# Binding Coenzyme PQQ Synthesis D with a Minibinder

The target, Coenzyme PQQ synthesis D from Thermobaculum terrenum: MRLGRVLAVTPDAVPTRREGVSAHSLDEDLVLYPDGGDQAFLLNATAARVWQLLDGRTSLLAASTRIADEYGVDPDEALGDVLELAEYLRDAGLILTDGCVRGAEG

The starting 83-residue binder: MKFSPEEVPGRKPDKKIIKLLKKLLKKLGKKPKKIIKSKGVVIEAYEVSDEEYEILLKVLGDSFLASRKGDYYRIIILEREKQ

A model of the two together, with the target as the first chain:
């Protein structure tokens, strides 16, 4: 199994929001602005909700399940979208994805 | 469901570009619709029409933050406060 080297995140990853990223509400959107950087990131309402769930205690599978339930969408679609968003956030340096859920409690 | 952030790459907060952008917005008769001050950061959001956006793009290229919001563009200026 090839993990990490191809920058894929998995459903059992448990991401944490990086320290030093300020978050600013702009209506239903969220602006993320990392310290020491010169880039800012705009998350729409649903991406902002996912961002809030990435607290170092919630796997991406659990987050996607919550999102599917809250928004009434297909769970497989939600998982795919959450994984894609998590890869984007990791690549932007906004989350840490080193953690994995061991013996997950669903 | 769409989780895509509006992809407008943030540029380094170049004071010269920000100054020029604010000057152009003022000439277009625009004032910030929203100002957020928090944690040493000031964020100003402007709303511009398609025509106004094209003017900004012509003068500044893609060296500013913008996102599409239905039938207008939101222009975002972020600055760290001076101590």
């Amino acid at each position: 199994m090839r993990l990490g080297r191809v920058l894929a995140v998995t459903p059992d990853a448990v991401p944490t929001r990086r320290e030093g990223v300020s978050a600013h509400s702009l209506d239903e959107d969220l602006v993320l602005y990392p310290d020491g950087g010169d880039q800012a990131f705009l998350l729409n309402a649903t991406a902002a909700r996912v961002w809030q769930l990435l607290d170092g205690r919630t796997s991406l599978l659990a987050a996607s399940t919550r999102i599917a339930d809250e928004y009434g969408v297909d769970p497989d679609e939600a998982l795919g979208d959450v994984l894609e968003l998590a890869e984007y956030l990791r690549d932007a340096g906004l989350i840490l994805t080193d953690g994995c859920v061991r013996g997950a409690e669903g | 469901m769409k989780f895509s952030p509006e992809e407008v790459p943030g540029r380094k907060p170049d004071k010269k570009i920000i100054k020029l952008l604010k000057k152009l917005l003022k000439k277009l008769g625009k004032k910030p619709k929203k100002i957020i001050k928090s944690k040493g950061v000031v964020i100003e959001a402007y709303e511009v029409s398609d025509e106004e956006y094209e003017i900004l793009l012509k003068v500044l290229g893609d060296s500013f933050l913008a996102s599409r919001k239905g039938d207008y563009y939101r222009i975002i200026i972020l600055e760290r406060e001076k101590q």

The target's site includes strands bearing H24, L26, V31, Y33 and A40 through L43, an acidic turn at D27, E28 and D29, and helices bearing T46, D81, L85 and Y88. All structures and binding effects here are computed, and none has been tested experimentally.

Each round mutates the running best. Mutated residues belong to the binder, and their contact partners to the target.

## Round 1

Loop residue F3 packs against the target's helices, including T46, V50 and L85, while strand residue I43 contacts H24 and V31. Are F3->I and I43->Q predicted to strengthen or weaken binding?

Prediction: They weaken it. The variant cannot be docked with confidence, so its contacts are unknown. Losing an aromatic ring or making a hydrophobic contact polar could each be responsible.

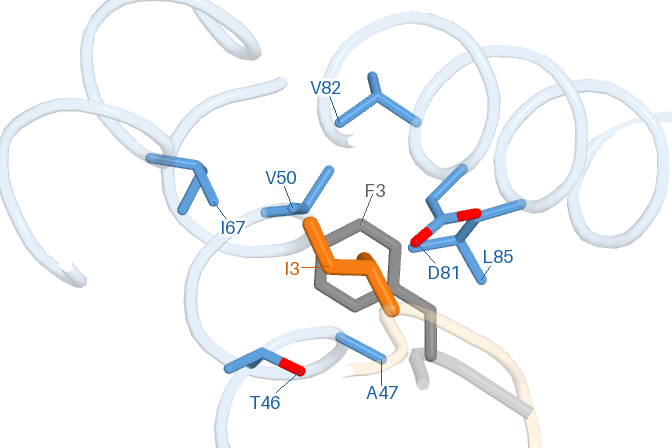
F3->I near target T46, V50 and L85, with the old side chain gray, the new one orange and target residues blue. These views use one predicted model apiece and draw its polar contacts as dashes; the text goes by what most predictions agree on, which may be fewer bonds.

## Round 2

R11, in the binder's first strand, only grazes D38. Is R11->V a neutral change for binding?

Prediction: No, it is beneficial, and this becomes the running best. V11 forms a backbone-to-backbone hydrogen bond with A40. Valine favors strand conformations, which probably helps the two chains pair.

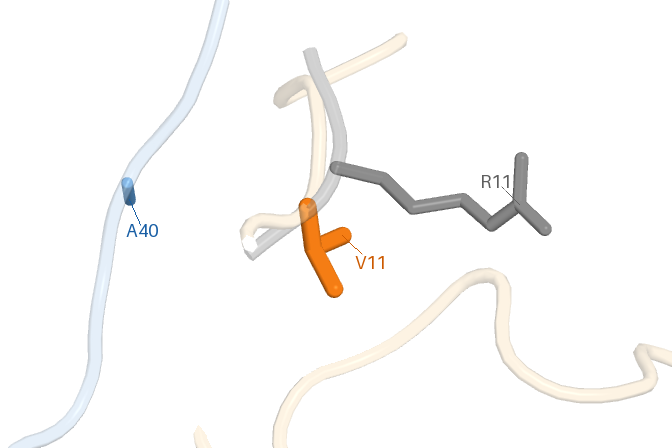
R11->V beside target A40, with the old binder overlaid on the new pose.

## Round 3

P9 grazes Y88, I36 rests on L26, loop residue K39 contacts S22, A23 and H24, and R74 touches L26 and forms a salt bridge with D27. How do P9->L, I36->A, K39->Q and R74->K affect the thermodynamic favorability of binding?

Prediction: It goes down, so the variant is dropped. L9 makes only glancing contacts, A36 hardly reaches L26, and Q39 keeps only H24. K74 pairs with D27 and D29 but leaves L26. Thinner packing around the target's L26 is a plausible cause.

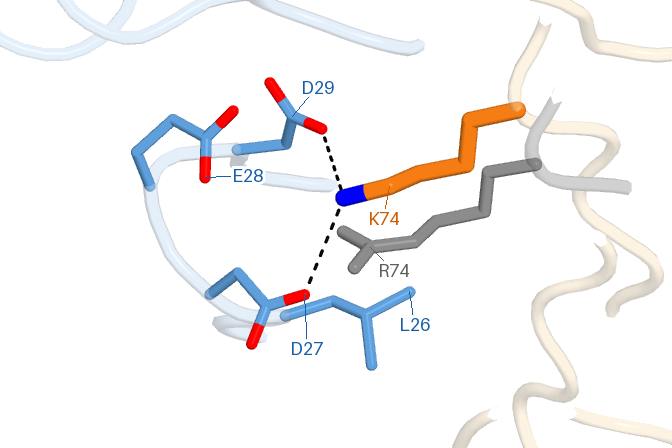
R74->K beside target L26, D27, E28 and D29.

## Round 4

Loop residue E7 contacts L85 and Y88 but lies near the like-charged E84, while P13 rests on Y33. Would E7->P with P13->I strengthen or weaken binding?

Prediction: Binding strengthens, and both mutations are kept. P7 retains the packing without the charge repulsion. I13 still touches Y33 and, having the backbone NH that proline lacks, can pair with D38's backbone. Binder V8 also pairs with target L42. Either mutation could explain the gain.

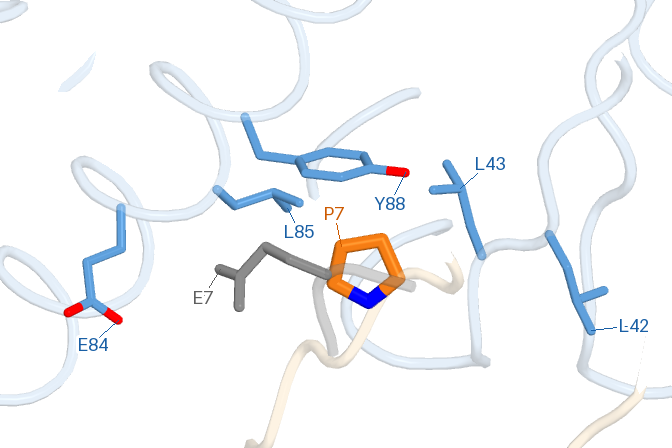
E7->P near target E84, L85 and Y88.

## Round 5

F3 and P5 pack on the target's helices, V8 pairs with L42, and G10 skims F41 and its neighbors. Is the combination F3->L, P5->K, V8->I and G10->K neutral?

Prediction: Yes, roughly neutral, and the running best stands. L3 keeps most helix contacts, I8 packs on L43, L85 and Y88, and K10 reaches F41. K5 has no stable partner, and the binder loop loses hydrogen bonds to target N44 and T46. Gains and losses may cancel.

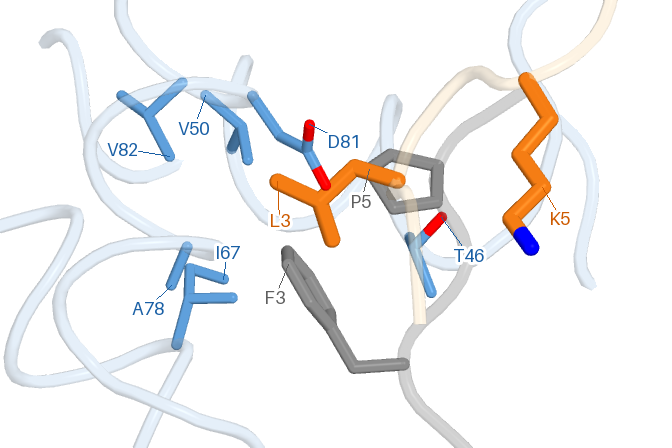
F3->L and P5->K near target T46, V50 and D81, with the old binder overlaid on the new pose.

## Round 6

The terminal M1 touches Y71, and L78, in the last strand, touches Y33. What do M1->L and L78->V do to the favorability of binding?

Prediction: It goes up, and both are carried forward. L1 only brushes the target, but V78 contacts both Y33 and A40, and binder R80 gains a hydrogen bond to target P34's backbone. Compact valine may let the sheets fit more closely, although its effect is not isolated.

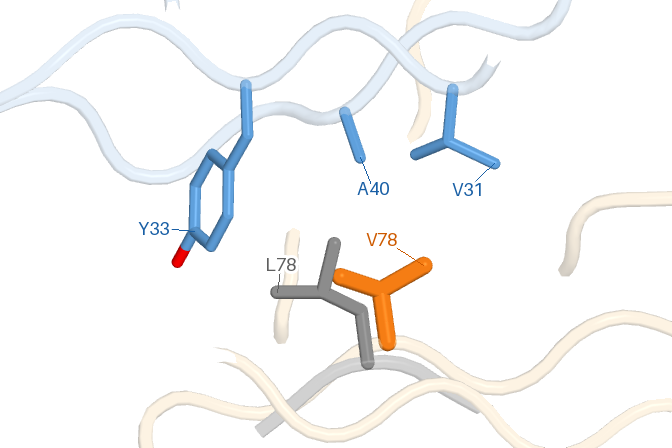
L78->V beside target V31, Y33 and A40.

## Round 7

Strand residue V41 packs on H24 and Y33, and R74 forms salt bridges with D27 and D29. Do V41->I and R74->Q strengthen or weaken binding?

Prediction: They weaken it and are discarded. I41 keeps the same partners, while Q74 manages just a hydrogen bond to D27. Binder V78 also loses target Y33. Removing a positive charge beside the acidic turn probably hurts, and the larger isoleucine may disturb nearby packing.

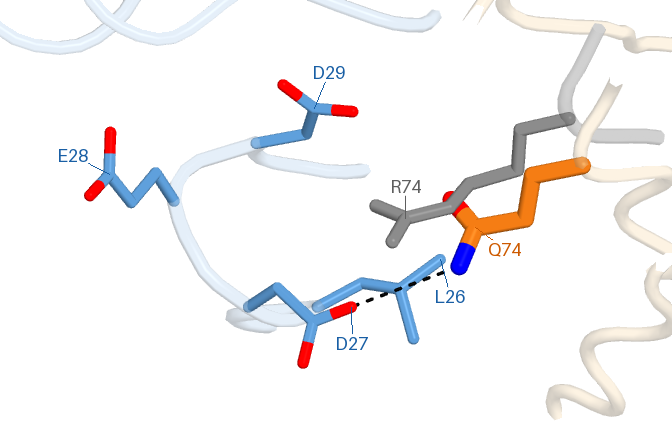
R74->Q beside target L26, D27, E28 and D29.

## Round 8

K69, in the fourth strand, forms salt bridges with E28 and D29, and V78 contacts Y33 and A40. Is K69->L with V78->A a neutral change?

Prediction: No, it is detrimental, and neither is kept. L69 scarcely touches D29, and A78 loses A40. Both charge pairing and packing diminish, which a new salt bridge from binder R80 to target D35 apparently cannot offset.

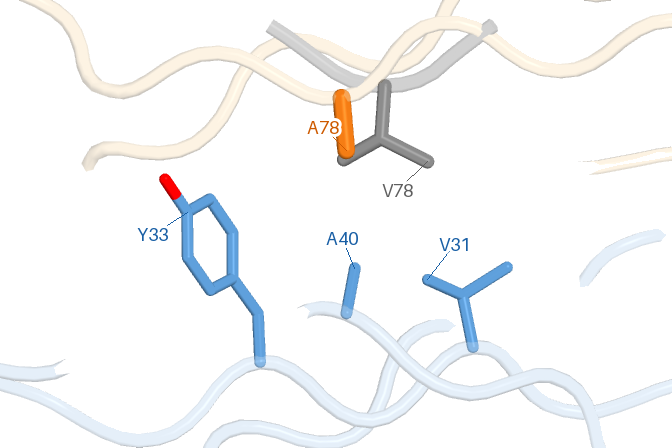
V78->A beside target V31, Y33 and A40.

## Round 9

A66, also in the fourth strand, has only marginal contact with L42. How does A66->K affect the favorability of binding?

Prediction: It is essentially unaffected, so alanine stays. K66 is equally marginal, suggesting that this side chain points away from the interface.

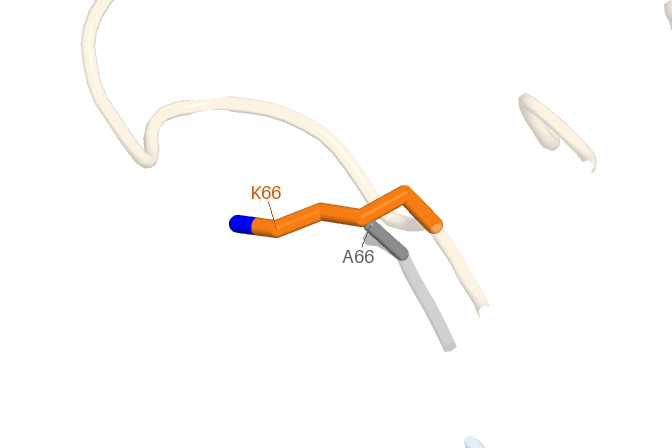
A66->K, with no target residue close enough to be drawn.

## Round 10

K2 brushes T46 and Y71, S38 brushes H24, K69 pairs with E28 and D29, and strand residue I76 packs on L26 and L42. Will K2->W, S38->N, K69->Y and I76->W strengthen or weaken binding?

Prediction: They weaken it greatly and are dropped. W2 reaches V73, N38 hydrogen-bonds to H24, and W76 adds D29 and V31. However, Y69 trades two salt bridges for a hydrogen bond and packing at D29, and binder K39 and A45 lose target H24 and L26. Tryptophan at 76 may wedge the sheets apart, compounding the lost charge.

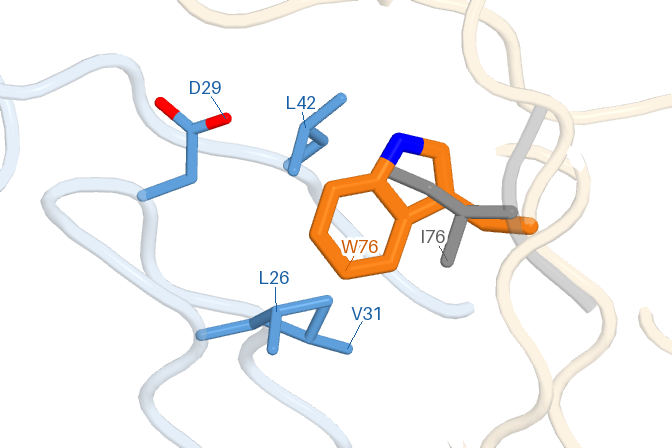
I76->W among target L26, D29, V31 and L42.

## Round 11

K12, in the first strand, lies against D38. Is K12->F neutral for binding?

Prediction: Yes, about neutral, and lysine remains. F12 contacts D38 and Q39, but these polar residues probably offer an aromatic ring little reward.

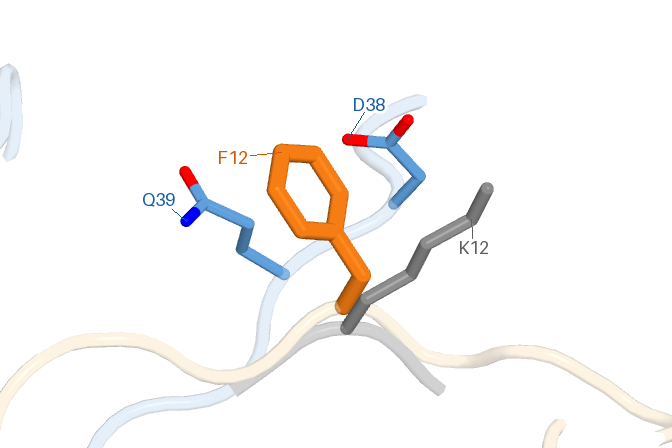
K12->F beside target D38 and Q39.

## Round 12

The backbone of loop residue S4 hydrogen-bonds to N44 and T46, while G10 skims F41 and its neighbors. How does favorability respond to S4->N and G10->R?

Prediction: It stays about the same, as does the running best. R10 packs on F41, and binder P9 pairs with target L42. N4 loses both hydrogen bonds and binder P5 loses target T46 and A47, perhaps offsetting those gains.

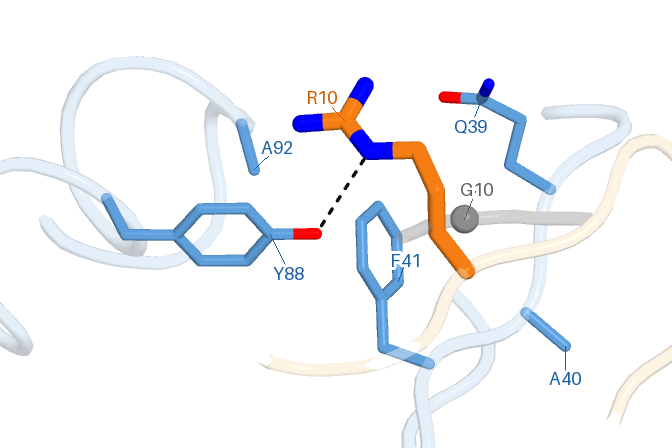
G10->R near target Q39, F41 and Y88.

## Round 13

P5 packs on T46, A47 and D81, while E6, P9 and G10 touch the target only lightly. Do P5->Q, E6->P, P9->Q and G10->R strengthen or weaken binding?

Prediction: They strengthen it, and all four join the running best. Q5 and P6 have no lasting contacts, but Q9 packs on L42 and pairs with its backbone, and R10 lies against Q39 and F41. Binder P7 also pairs with target N44. Replacing proline and glycine may make the strand more regular. G10->R brought no net gain in round 12, so the combination seems to matter.

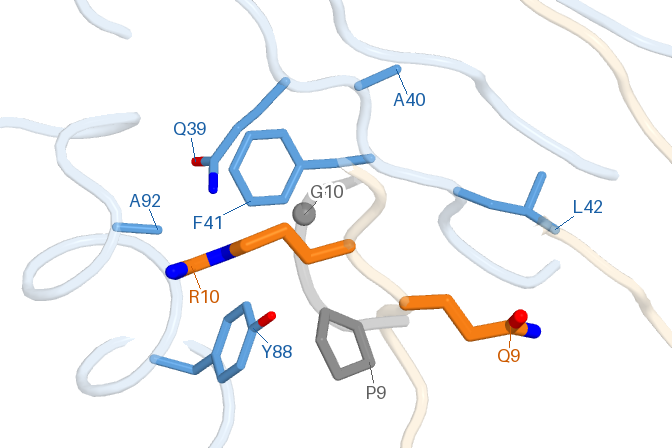
G10->R and P9->Q along target Q39, A40, F41 and L42.

## Round 14

K2, in the terminal loop, now just grazes D81. Is K2->N a neutral change?

Prediction: Yes, close to neutral, and it is not adopted. N2 has no consistent partner, and the lysine presumably had little to lose.

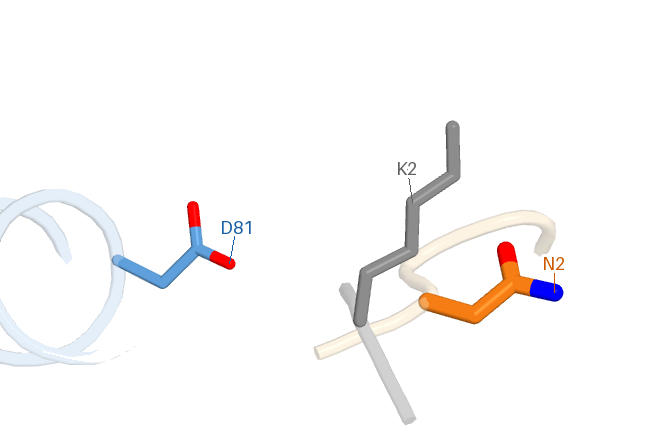
K2->N near target D81.

## Round 15

K2 grazes D81, and S38, in the second strand, grazes H24. How is favorability affected by K2->N together with S38->E?

Prediction: It hardly changes, leaving the running best in place. N2 again lacks a partner, and E38 hydrogen-bonds to H24. Since K2->N alone is neutral, that bond seems worth little, perhaps because water competes for it.

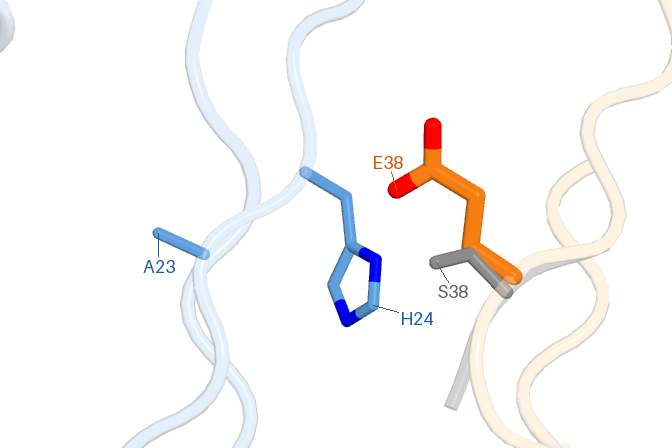
S38->E beside target A23 and H24.

## Round 16

L1 brushes the helices, K12 rests on D38, I13 contacts Y33, D38 and Q39, and I43 contacts H24 and V31. Would L1->E, K12->E, I13->F and I43->V strengthen or weaken binding?

Prediction: Binding weakens, so the variant is set aside. E1 loses contact, and E12 barely reaches D38. F13 keeps the backbone pairing, and V43 adds L26. Placing a negative charge near the target's D38 may be costly, but the four effects cannot be separated.

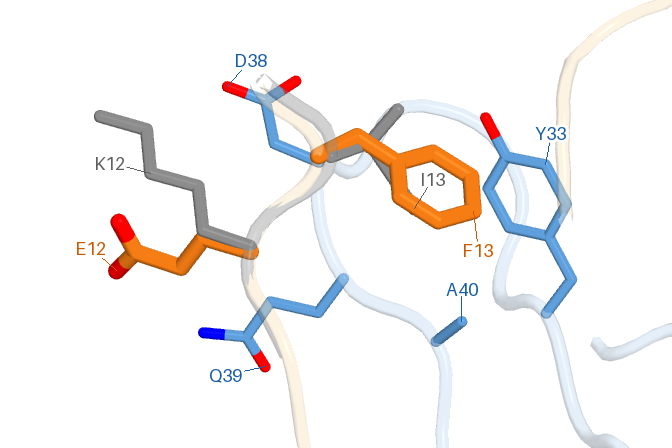
I13->F and K12->E near target Y33, D38, Q39 and A40.

## Round 17

F3 packs on T46 and D81, K39 on H24, I43 on H24 and V31, and V78 on V31, Y33 and A40. Are F3->R, K39->H, I43->H and V78->W neutral together?

Prediction: No, they are strongly detrimental and are not kept. R3 loses the helices, and H39 barely meets H24. H43 and W78 both hydrogen-bond to Y33 but give up V31, while binder K34 and A45 lose target L26. The rings probably disrupt the close fit between the sheets.

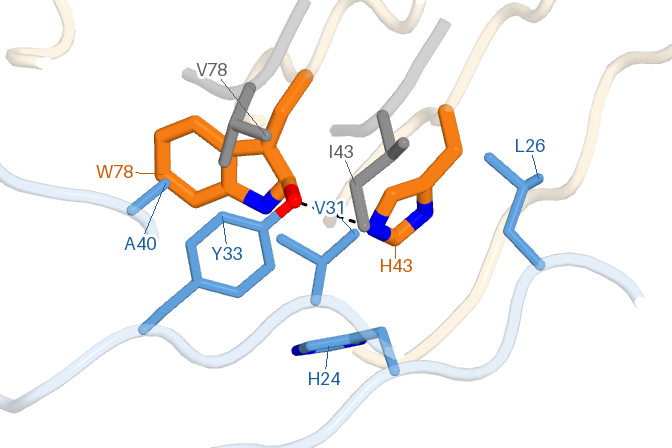
I43->H and V78->W among target H24, L26, V31, Y33 and A40.

## The overall best design

The best design comes from round 13: LKFSQPPVQRVKIDKKIIKLLKKLLKKLGKKPKKIIKSKGVVIEAYEVSDEEYEILLKVLGDSFLASRKGDYYRIIIVEREKQ

It carries M1->L, P5->Q, E6->P, E7->P, P9->Q, G10->R, R11->V, P13->I and L78->V. Its interface is modeled with confidence, and its predicted binding is far better than the starting binder's.

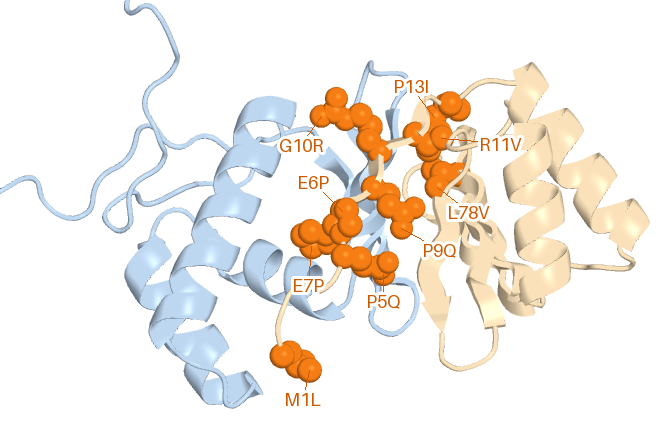
The final complex, with the target pale blue, the binder pale orange and side chains that differ from the start as orange spheres.

## What this target wants

The predictions favor a binder strand paired with the target's exposed edge: binder positions 7, 9, 11 and 13 hydrogen-bond to the backbones of target N44, L42, A40 and D38. Valine at 11 has the clearest support, as the only mutation beneficial by itself. Binder V8 and R10 add packing on target F41, and F3 contacts the helices.

They also favor modest aliphatic side chains at binder positions 36, 41, 43, 76 and 78, covering target H24, L26, V31, Y33, A40 and L42. Positive residues at binder 34, 69 and 74 complement the acidic turn.

Binder positions 2 and 66 tolerate the changes tried, as do 12 and 38 with phenylalanine and glutamate, respectively. Features to avoid, all inferred from combined mutations, are tryptophan at 76 or 78, alanine at 36 or 78, polar residues at 43, uncharged residues at 69 or 74, and acidic side chains near target D38 or E84.